This target is an SCO family protein from the Bacteroidota/Chlorobiota group, possibly one domain of a longer chain; SCO proteins are best known for helping to deliver copper to cytochrome c oxidase. The binder is an 85-residue minibinder made of three helices.

Target sequence: MLRSHRFLPLVTWLFAGCQGISAPSLHGTLLEPPMDTPDFILQSVNGPVASTSFRGNLVVLTFGYTSCPDVCPATLARLARTLDLLGPQADEVQVLMITVDPERDTTERLARYTRAFDERFIGLSGTPGEIAAVAADFGVFYDRVEGSSANDYMVDHSATTFVLNREGDTWLLWPFDTSPDEMASDLRQLIRAS

Starting binder sequence: QEDRKFQKIQEEINILYLQILKFVRKNKDNPEIVKKAVKVFQKIIRKQRYQIEKFFKKNKDSGHPARFFKKVFDFYEIKLLKVAQ

Computed backbone of the complex, before any changes:
């Protein structure tokens, strides 16, 4: 266990701007002001998807891959439960999964994978270069870890879940183990504030 | 609980990097300000790396969490070098 919070950022006050949401308890980490995040275009099973097509909605975005044994299916299961807890407010939220393993994750494979958790989810792929560019814009690390053969590999990746505001800017971050109740509570607050 | 603390640290590194990217994009027309800011962020990143590596060394942990954070810090330090260019 780390005993020190020396990790707490001195840099945070350097970037402090406008006053943000004065919520008593957000469970995620609020970026105040929201970070201007570049738009992207990636591929779904139904063709190209531009991030700008989700303007007006909150976007919940996760990076993962279909061969991930544990963290990715747990994340998607929690997100599916979160949308159930939101009820009608789920109509204001779009969940996206971007693969970090485009060589194995076809758009068809991603669609089958994500829809097994919730039919509203959209799985996105692209060329390796396109994925690397989008991941870099979100500061997402990933790296291939070789297994016993060329097609038997895992991908280490950042497990952070991103919440984009209605303008597509990064607004809130969740660690991978954020509960559905915590996520739903945060999303309700963000919906009301926007 | 140990996993939650490690994920919190990874999240804080991610937040810091995003803040660096935001600052650099906003100031891309002033390379001198960008260079100074990147140097400040590099010092912060290296201090964080030192504390985490010291923690793993003190606890004699060379397993997956230690290797994961080594790769995470390597990734962000390389990215910061490219941002300064």
């Amino acid at each position: 266990m780390l005993r020190s919070h020396r990790f707490l950022p001195l840099v945070t006050w350097l970037f402090a701007g406008c006053q943000g949401i004065s919520a008593p308890s957000l469970h995620g980490t609020l970026l105040e002001p929201p970070m201007d995040t570049p738009d992207f275009i990636l591929q779904s099973v139904n063709g190209p998807v531009a991030s700008t097509s989700f303007r007006g909605n909150l976007v919940v975005l996760t990076f993962g891959y279909t061969s991930c044994p544990d963290v990715c299916p747990a994340t998607l299961a929690r997100l599916a439960r979160t949308l159930d807890l939101l009820g009608p407010q789920a109509d204001e939220v779009q969940v996206l999964m971007i693969t970090v393993d485009p060589e194995r994750d076809t758009t068809e494979r991603l669609a089958r994978y994500t829809r097994a958790f919730d039919e509203r989810f959209i799985g996105l792929s692209g060329t390796p270069g396109e994925i690397a560019a989008v991941a870099a814009d979100f500061g997402v690390f990933y790296d291939r870890v070789e297994g016993s053969s060329a097609n038997d590999y895992m991908v280490d990746h950042s497990a952070t879940t991103f919440v984009l505001n209605r303008e597509g800017d990064t607004w809130l971050l969740w660690p991978f183990d954020t509960s559905p109740d915590e996520m739903a509570s945060d999303l309700r607050q963000l919906i009301r504030a926007s | 609980q140990e996993d939650r603390k490690f994920q919190k640290i990874q999240e804080e590194i991610n937040i810091l990097y995003l803040q660096i990217l935001k600052f650099v994009r906003k100031n891309k027309d002033n390379p001198e300000i960008v260079k100074k800011a990147v140097k400040v962020f590099q010092k912060i990143i290296r201090k964080q790396r030192y504390q985490i590596e010291k923690f793993f060394k003190k606890n004699k942990d060379s397993g997956h969490p230690a290797r994961f954070f080594k790769k995470v810090f390597d990734f962000y330090e390389i990215k910061l070098l490219k941002v300064a260019q």

The target's site mixes greasy and acidic surface. A short helix (A136, D137, F138) runs into a loop (G139, V140, F141). Around it lie strand residues D143, D156, H157, F162, L173 and W174, and loops carrying T29, L31, M35, D36, P38, S158, T160 and P175. In the starting design, binder helix 1 crosses the loops around M35 and T29, helix 2 reaches the target's F7, and helix 3 covers F141.

Every effect on binding described here was read from how a structure prediction model scores the interface, and the structures are computed too; nothing was measured. Each candidate is compared with the reference, the best design so far, which at first is the starting design.

### Candidate 1: Y76W

Y76 sits on binder helix 3, where it packs against the target's G139 and hydrogen-bonds to that residue's backbone. The mutation exchanges one aromatic side chain for a larger one. Predicted binding is essentially unchanged, and the reference stays as it is. W76 still packs on G139 but loses the hydrogen bond, and a few helix 1 contacts elsewhere disappear. Perhaps the larger aromatic surface offsets the lost polar contact.

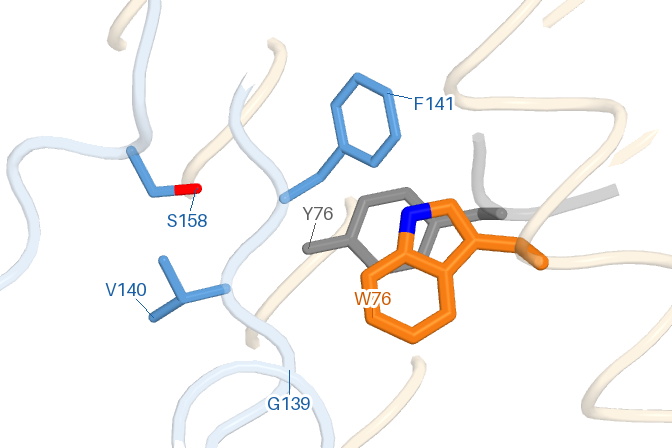
Close-up of Y76W with the target's G139, V140, F141 and S158; the old side chain is gray, the new one orange and the target's residues blue. Throughout, dashed lines are the polar contacts of just the one model drawn; the text goes by what most predictions agree on, which may be fewer bonds.

### Candidate 2: V72T

V72, also on helix 3, packs on the target's F141. Threonine is close to valine in size but carries a hydroxyl group. This candidate is a better predicted binder and becomes the new reference. T72 still packs on F141, while the binder shifts in its modelled position. F75 of the binder gains contact with the target's A136, but I9 and Q48 lose their contacts with F7, and R25 loses its packing on P38. The contacts do not clearly explain the gain.

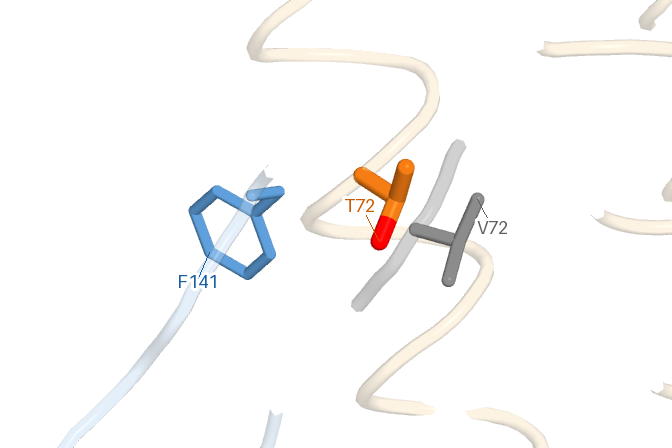
Close-up of V72T with the target's F141.

### Candidate 3: L18M + F75L

Two mutations come together here. L18, on helix 1, packs on the target's M35 and F138; F75, on helix 3, packs on A136 and F141. The pair is predicted to bind worse than the reference, which is kept. M18 holds M35 but not F138, and L75 holds F141 but not A136. The binder's K71 also loses its packing on F141, though Y76 gains some there. Reduced greasy contact is a plausible reason, but this candidate cannot say which mutation matters more.

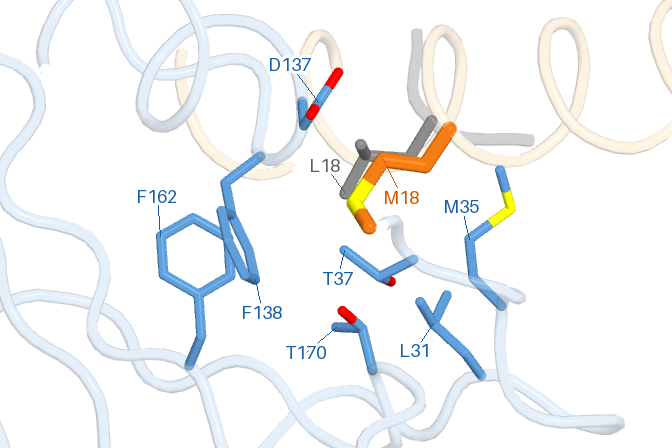
Close-up of L18M with the target's L31, M35, T37, D137, F138, F162 and T170.

### Candidate 4: Q10H

Q10, on helix 1, hydrogen-bonds to the target's S158. Histidine is also polar, but has a ring in place of the amide. The candidate ranks level with the reference in the predictions, so nothing is carried forward. H10 packs on S158 without the hydrogen bond, and neighboring E11 loses its contacts with T29 and L173. The predicted complex seems to depend little on this polar contact at the edge of the site.

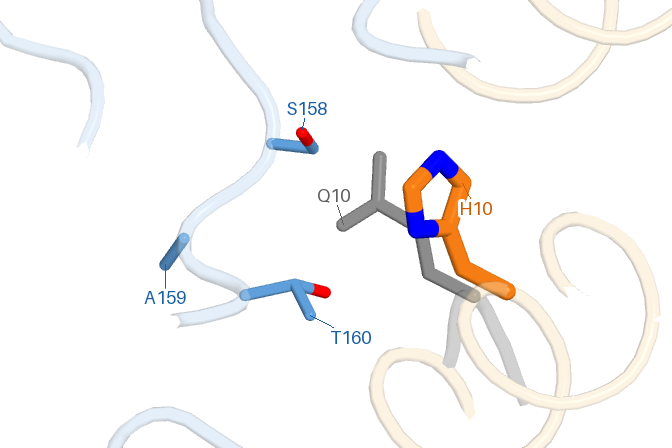
Close-up of Q10H with the target's S158, A159 and T160.

### Candidate 5: R25Y

R25, on helix 1, forms a salt bridge with the target's D137. Tyrosine brings an aromatic ring but no positive charge. The mutation is predicted to destabilize the complex severely, and the reference stands. The model does not place Y25 with confidence, so its new surroundings cannot be described. What is certain is that a neutral side chain cannot replace the salt bridge, which probably accounts for at least part of the loss.

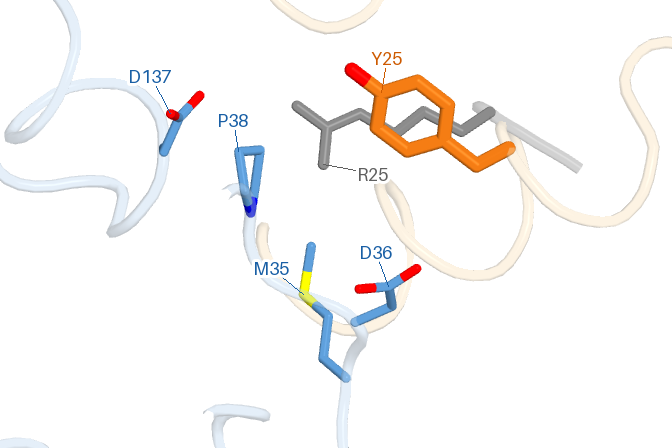
Close-up of R25Y with the target's M35, D36, P38 and D137.

### Candidate 6: F68T

F68, on helix 3, packs on the target's F141, D156 and H157. Threonine is much smaller, and polar. Predicted binding is weaker, and the reference is retained. T68 has no reliably modelled position, so no contacts can be credited to it. The likely reason is size: threonine has too little greasy surface to replace a phenylalanine that touches three target residues.

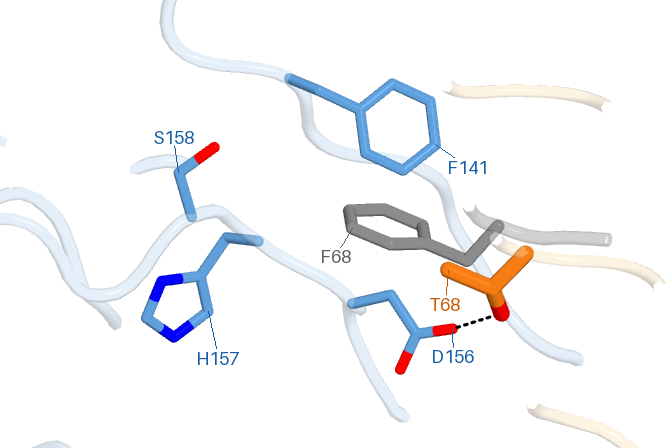
Close-up of F68T with the target's F141, D156, H157 and S158.

### Candidate 7: K22S

K22, on helix 1, packs on the target's M35. Serine is short and uncharged. This candidate is predicted to bind far better than the reference and takes its place. S22 makes only slight contact with M35, while the binder's R25 regains packing on the target's P38. One reading is that a long, charged side chain suits greasy M35 poorly, so a small neutral one costs less there, even though it touches less.

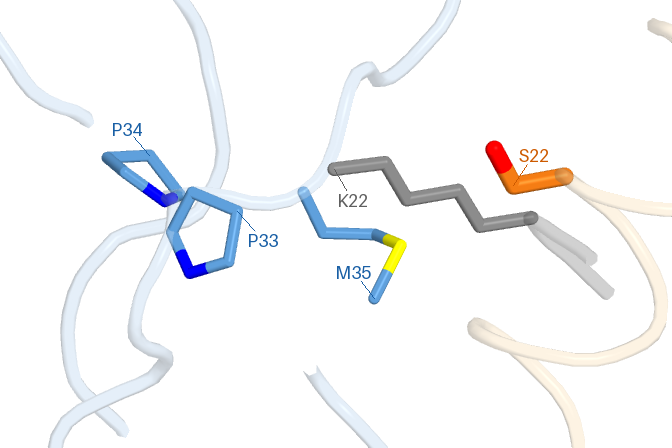
Close-up of K22S with the target's P33, P34 and M35.

### Candidate 8: R4K + E11A

Both mutations fall on helix 1. R4 packs on the target's D177 and forms a salt bridge with it; E11 hydrogen-bonds to T29 and packs on L173. Together they make a far poorer predicted binder, and the reference does not change. K4 keeps no steady contact with the target, and A11 packs only on P175. The binder also shifts, with N14 losing G139 and Y17 losing its hydrogen bond to the backbone of A136. Lost polar contacts may explain the drop, but the two mutations cannot be separated.

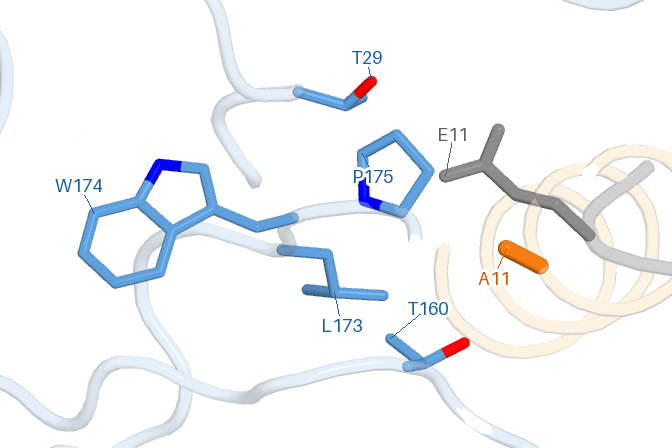
Close-up of E11A with the target's T29, T160, L173, W174 and P175.

### Candidate 9: E11Q

Here E11 changes alone. In the reference it hydrogen-bonds to the target's T29 and packs on L173. Glutamine has nearly the same size and shape but no charge. The model sees no real difference in binding, and the reference remains. Q11 makes the same contacts as E11, which suggests that the negative charge itself contributes little here.

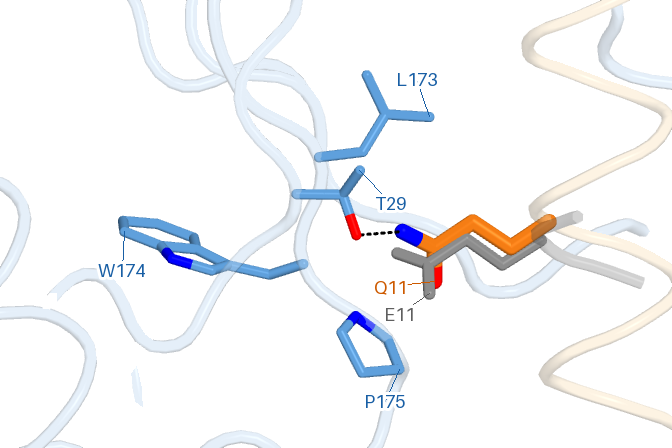
Close-up of E11Q with the target's T29, L173, W174 and P175.

### Candidate 10: E11M + N14H

E11 again touches the target's T29 and L173, and N14, one helical turn along, packs on G139. This candidate replaces the first with a greasy side chain and the second with a larger, ring-bearing polar one. The pair is predicted to stabilize the complex and becomes the new reference. M11 packs on L173 and P175. H14 hydrogen-bonds to the backbone of F138 and G139, and packs on G139, T160 and F162. Q10 loses its hydrogen bond to S158, and I15 its contact with L173. Greasy packing and added polar contacts could both help, but their shares are unknown.

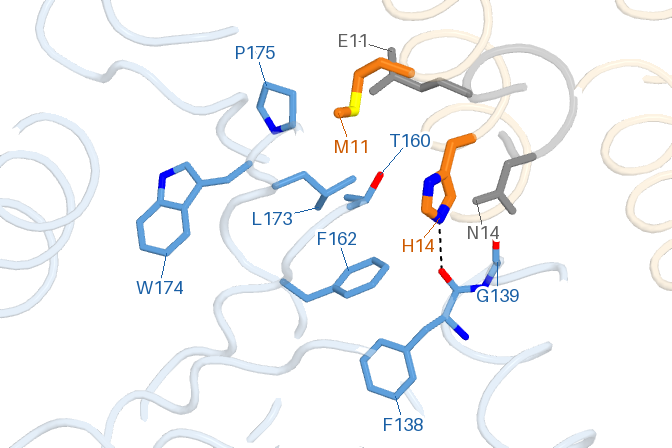
Close-up of E11M and N14H with the target's F138, G139, T160, F162, L173, W174 and P175.

### Candidate 11: F75L

F75 packs on the target's A136 and F141, and this time its change to leucine is tested alone. The result is a far poorer predicted binder, so F75 stays in the reference. L75 keeps F141 but loses A136, and K71 again loses its packing on F141 while Y76 gains some. Leucine is greasy too, so the likely shortfall is its smaller size and missing aromatic ring.

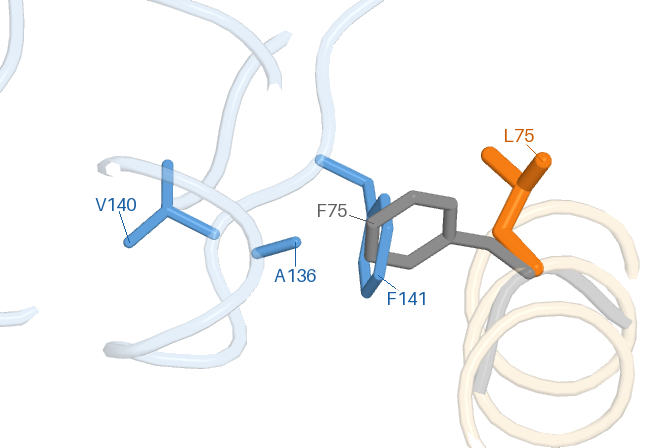
Close-up of F75L with the target's A136, V140 and F141.

### Candidate 12: L18R

L18 packs on the target's M35 and F138. Arginine is longer and positively charged. The candidate ranks worse than the reference in predicted binding and is not carried forward. Yet R18 still packs on M35 and F138, and adds hydrogen bonds to T37, T170 and the backbone of D137. Elsewhere H14 loses T160 and R25 loses P38. Contacts alone would not foretell this result; the cost of placing a charge against greasy residues may outweigh the new hydrogen bonds.

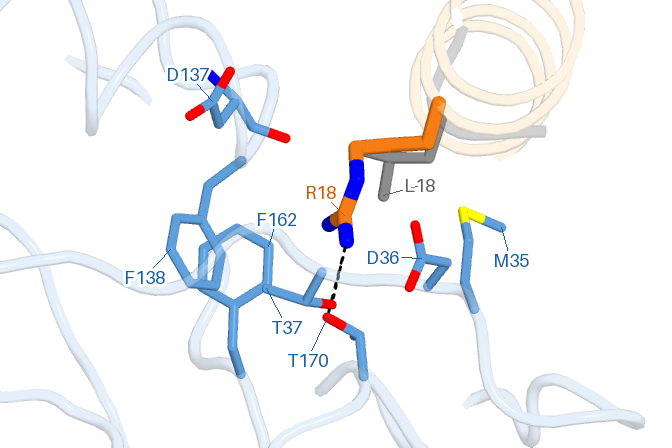
Close-up of L18R with the target's M35, D36, T37, D137, F138, F162 and T170.

### Candidate 13: K26E

K26, on helix 1, only grazes the target's D36. The mutation reverses its charge. Predicted binding stays about the same, and so does the reference. E26 has no steady contact with the target, and the binder shifts so that Q19 and F23 pick up W13 and L10. With so little contact to begin with, the position probably has little influence.

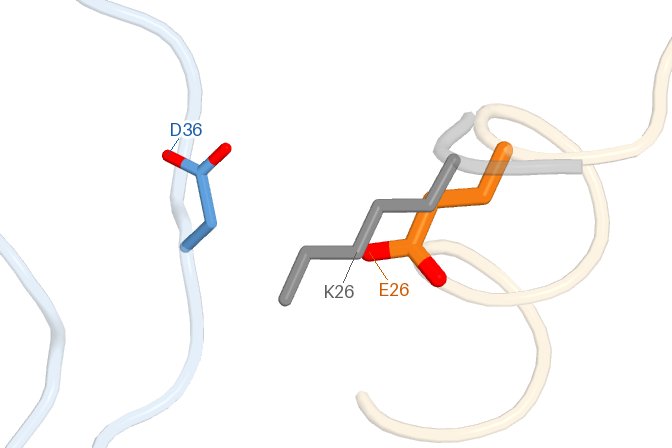
Close-up of K26E with the target's D36.

### Candidate 14: L21V + K39Q

L21, on helix 1, lightly touches the target's A136 and D137; K39, on helix 2, has no steady contact with the target. The two mutations together are predicted to weaken binding, and the reference is kept. Neither V21 nor Q39 makes steady contact, and the binder shifts. Valine's smaller size may cost something, but the contacts are too thin to explain the result or assign it to either mutation.

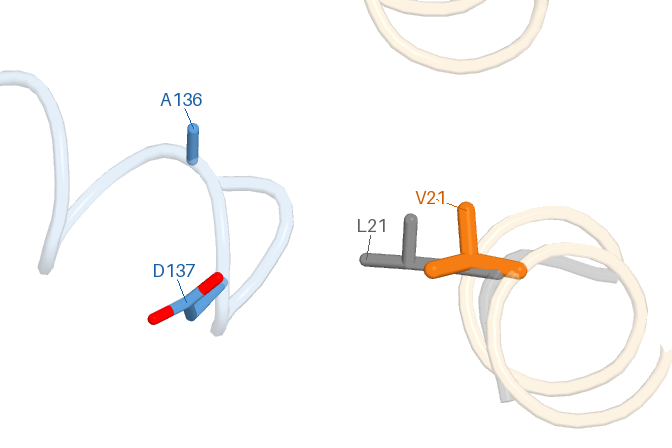
Close-up of L21V with the target's A136 and D137.

### Candidate 15: F68L + K71M

F68 packs on the target's F141, D156 and H157. K71, on the same helix, packs on F141 and forms a salt bridge with D143. Both become greasy, unbranched or branched side chains without a ring or charge. The computed outcome is much worse than the reference, which stands. L68 keeps only F141; M71 packs on F141, D143 and D156 but cannot form a salt bridge. New contacts from L21, R25 and R67 do not make up for this. Loss of the ring and of the charge are both plausible causes, not separable here.

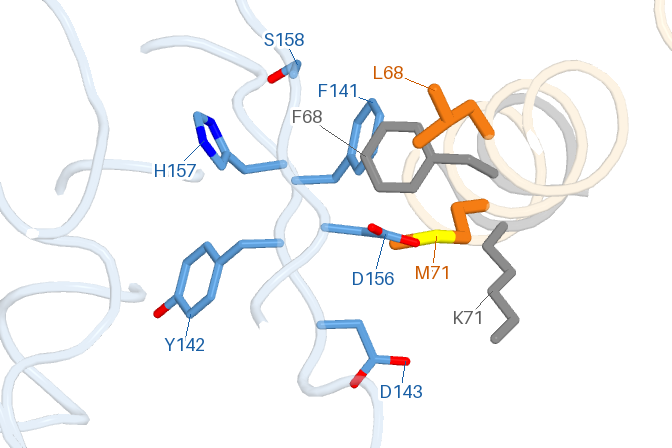
Close-up of F68L and K71M with the target's F141, Y142, D143, D156, H157 and S158.

### The final design

The best design overall is the reference set by candidate 10. It carries E11M, N14H, K22S and V72T, and is predicted to bind far better than the starting design.

Final binder sequence: QEDRKFQKIQMEIHILYLQILSFVRKNKDNPEIVKKAVKVFQKIIRKQRYQIEKFFKKNKDSGHPARFFKKTFDFYEIKLLKVAQ

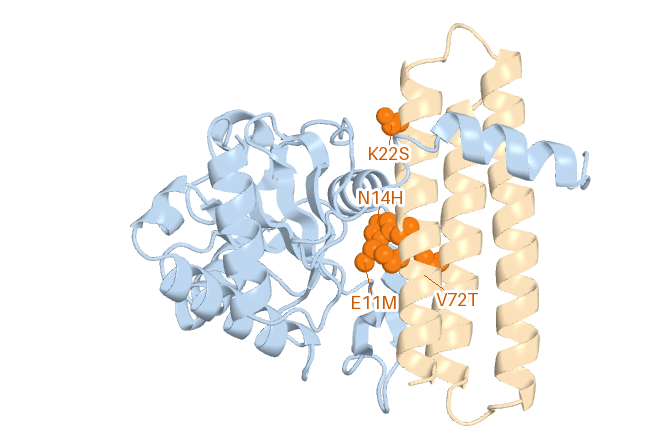
The whole final complex, with the target pale blue, the binder pale orange and the side chains that differ from the start shown as orange spheres.

### What this target wants from a binder

The predictions favor a helix 3 that covers the target's F141 with aromatic side chains. F75 is the clearest case, since leucine alone costs a great deal there. F68 also appears to need its bulk: threonine is worse, and leucine fares badly, though only alongside K71M. Threonine is favored at 72, while 76 accepts tyrosine or tryptophan.

Positive charge pays where it meets an acid. R25, facing D137, should stay; K71, facing D143, probably should too, though it was never tested alone. Near M35 the preference reverses: position 22 favors a small, neutral serine over lysine, and position 18 favors leucine over arginine. Methionine at 18 remains unsettled, because it was tried only with F75L.

At position 11 a negative charge is not needed, and methionine beside L173 and P175 looks suitable, together with histidine at 14 near G139. That advice applies to the pair. Positions 10 and 26 tolerate the changes tried.

What to avoid, then, is trimming the aromatic residues over F141, removing the arginine opposite D137, or setting a charged side chain against the greasy surface around M35.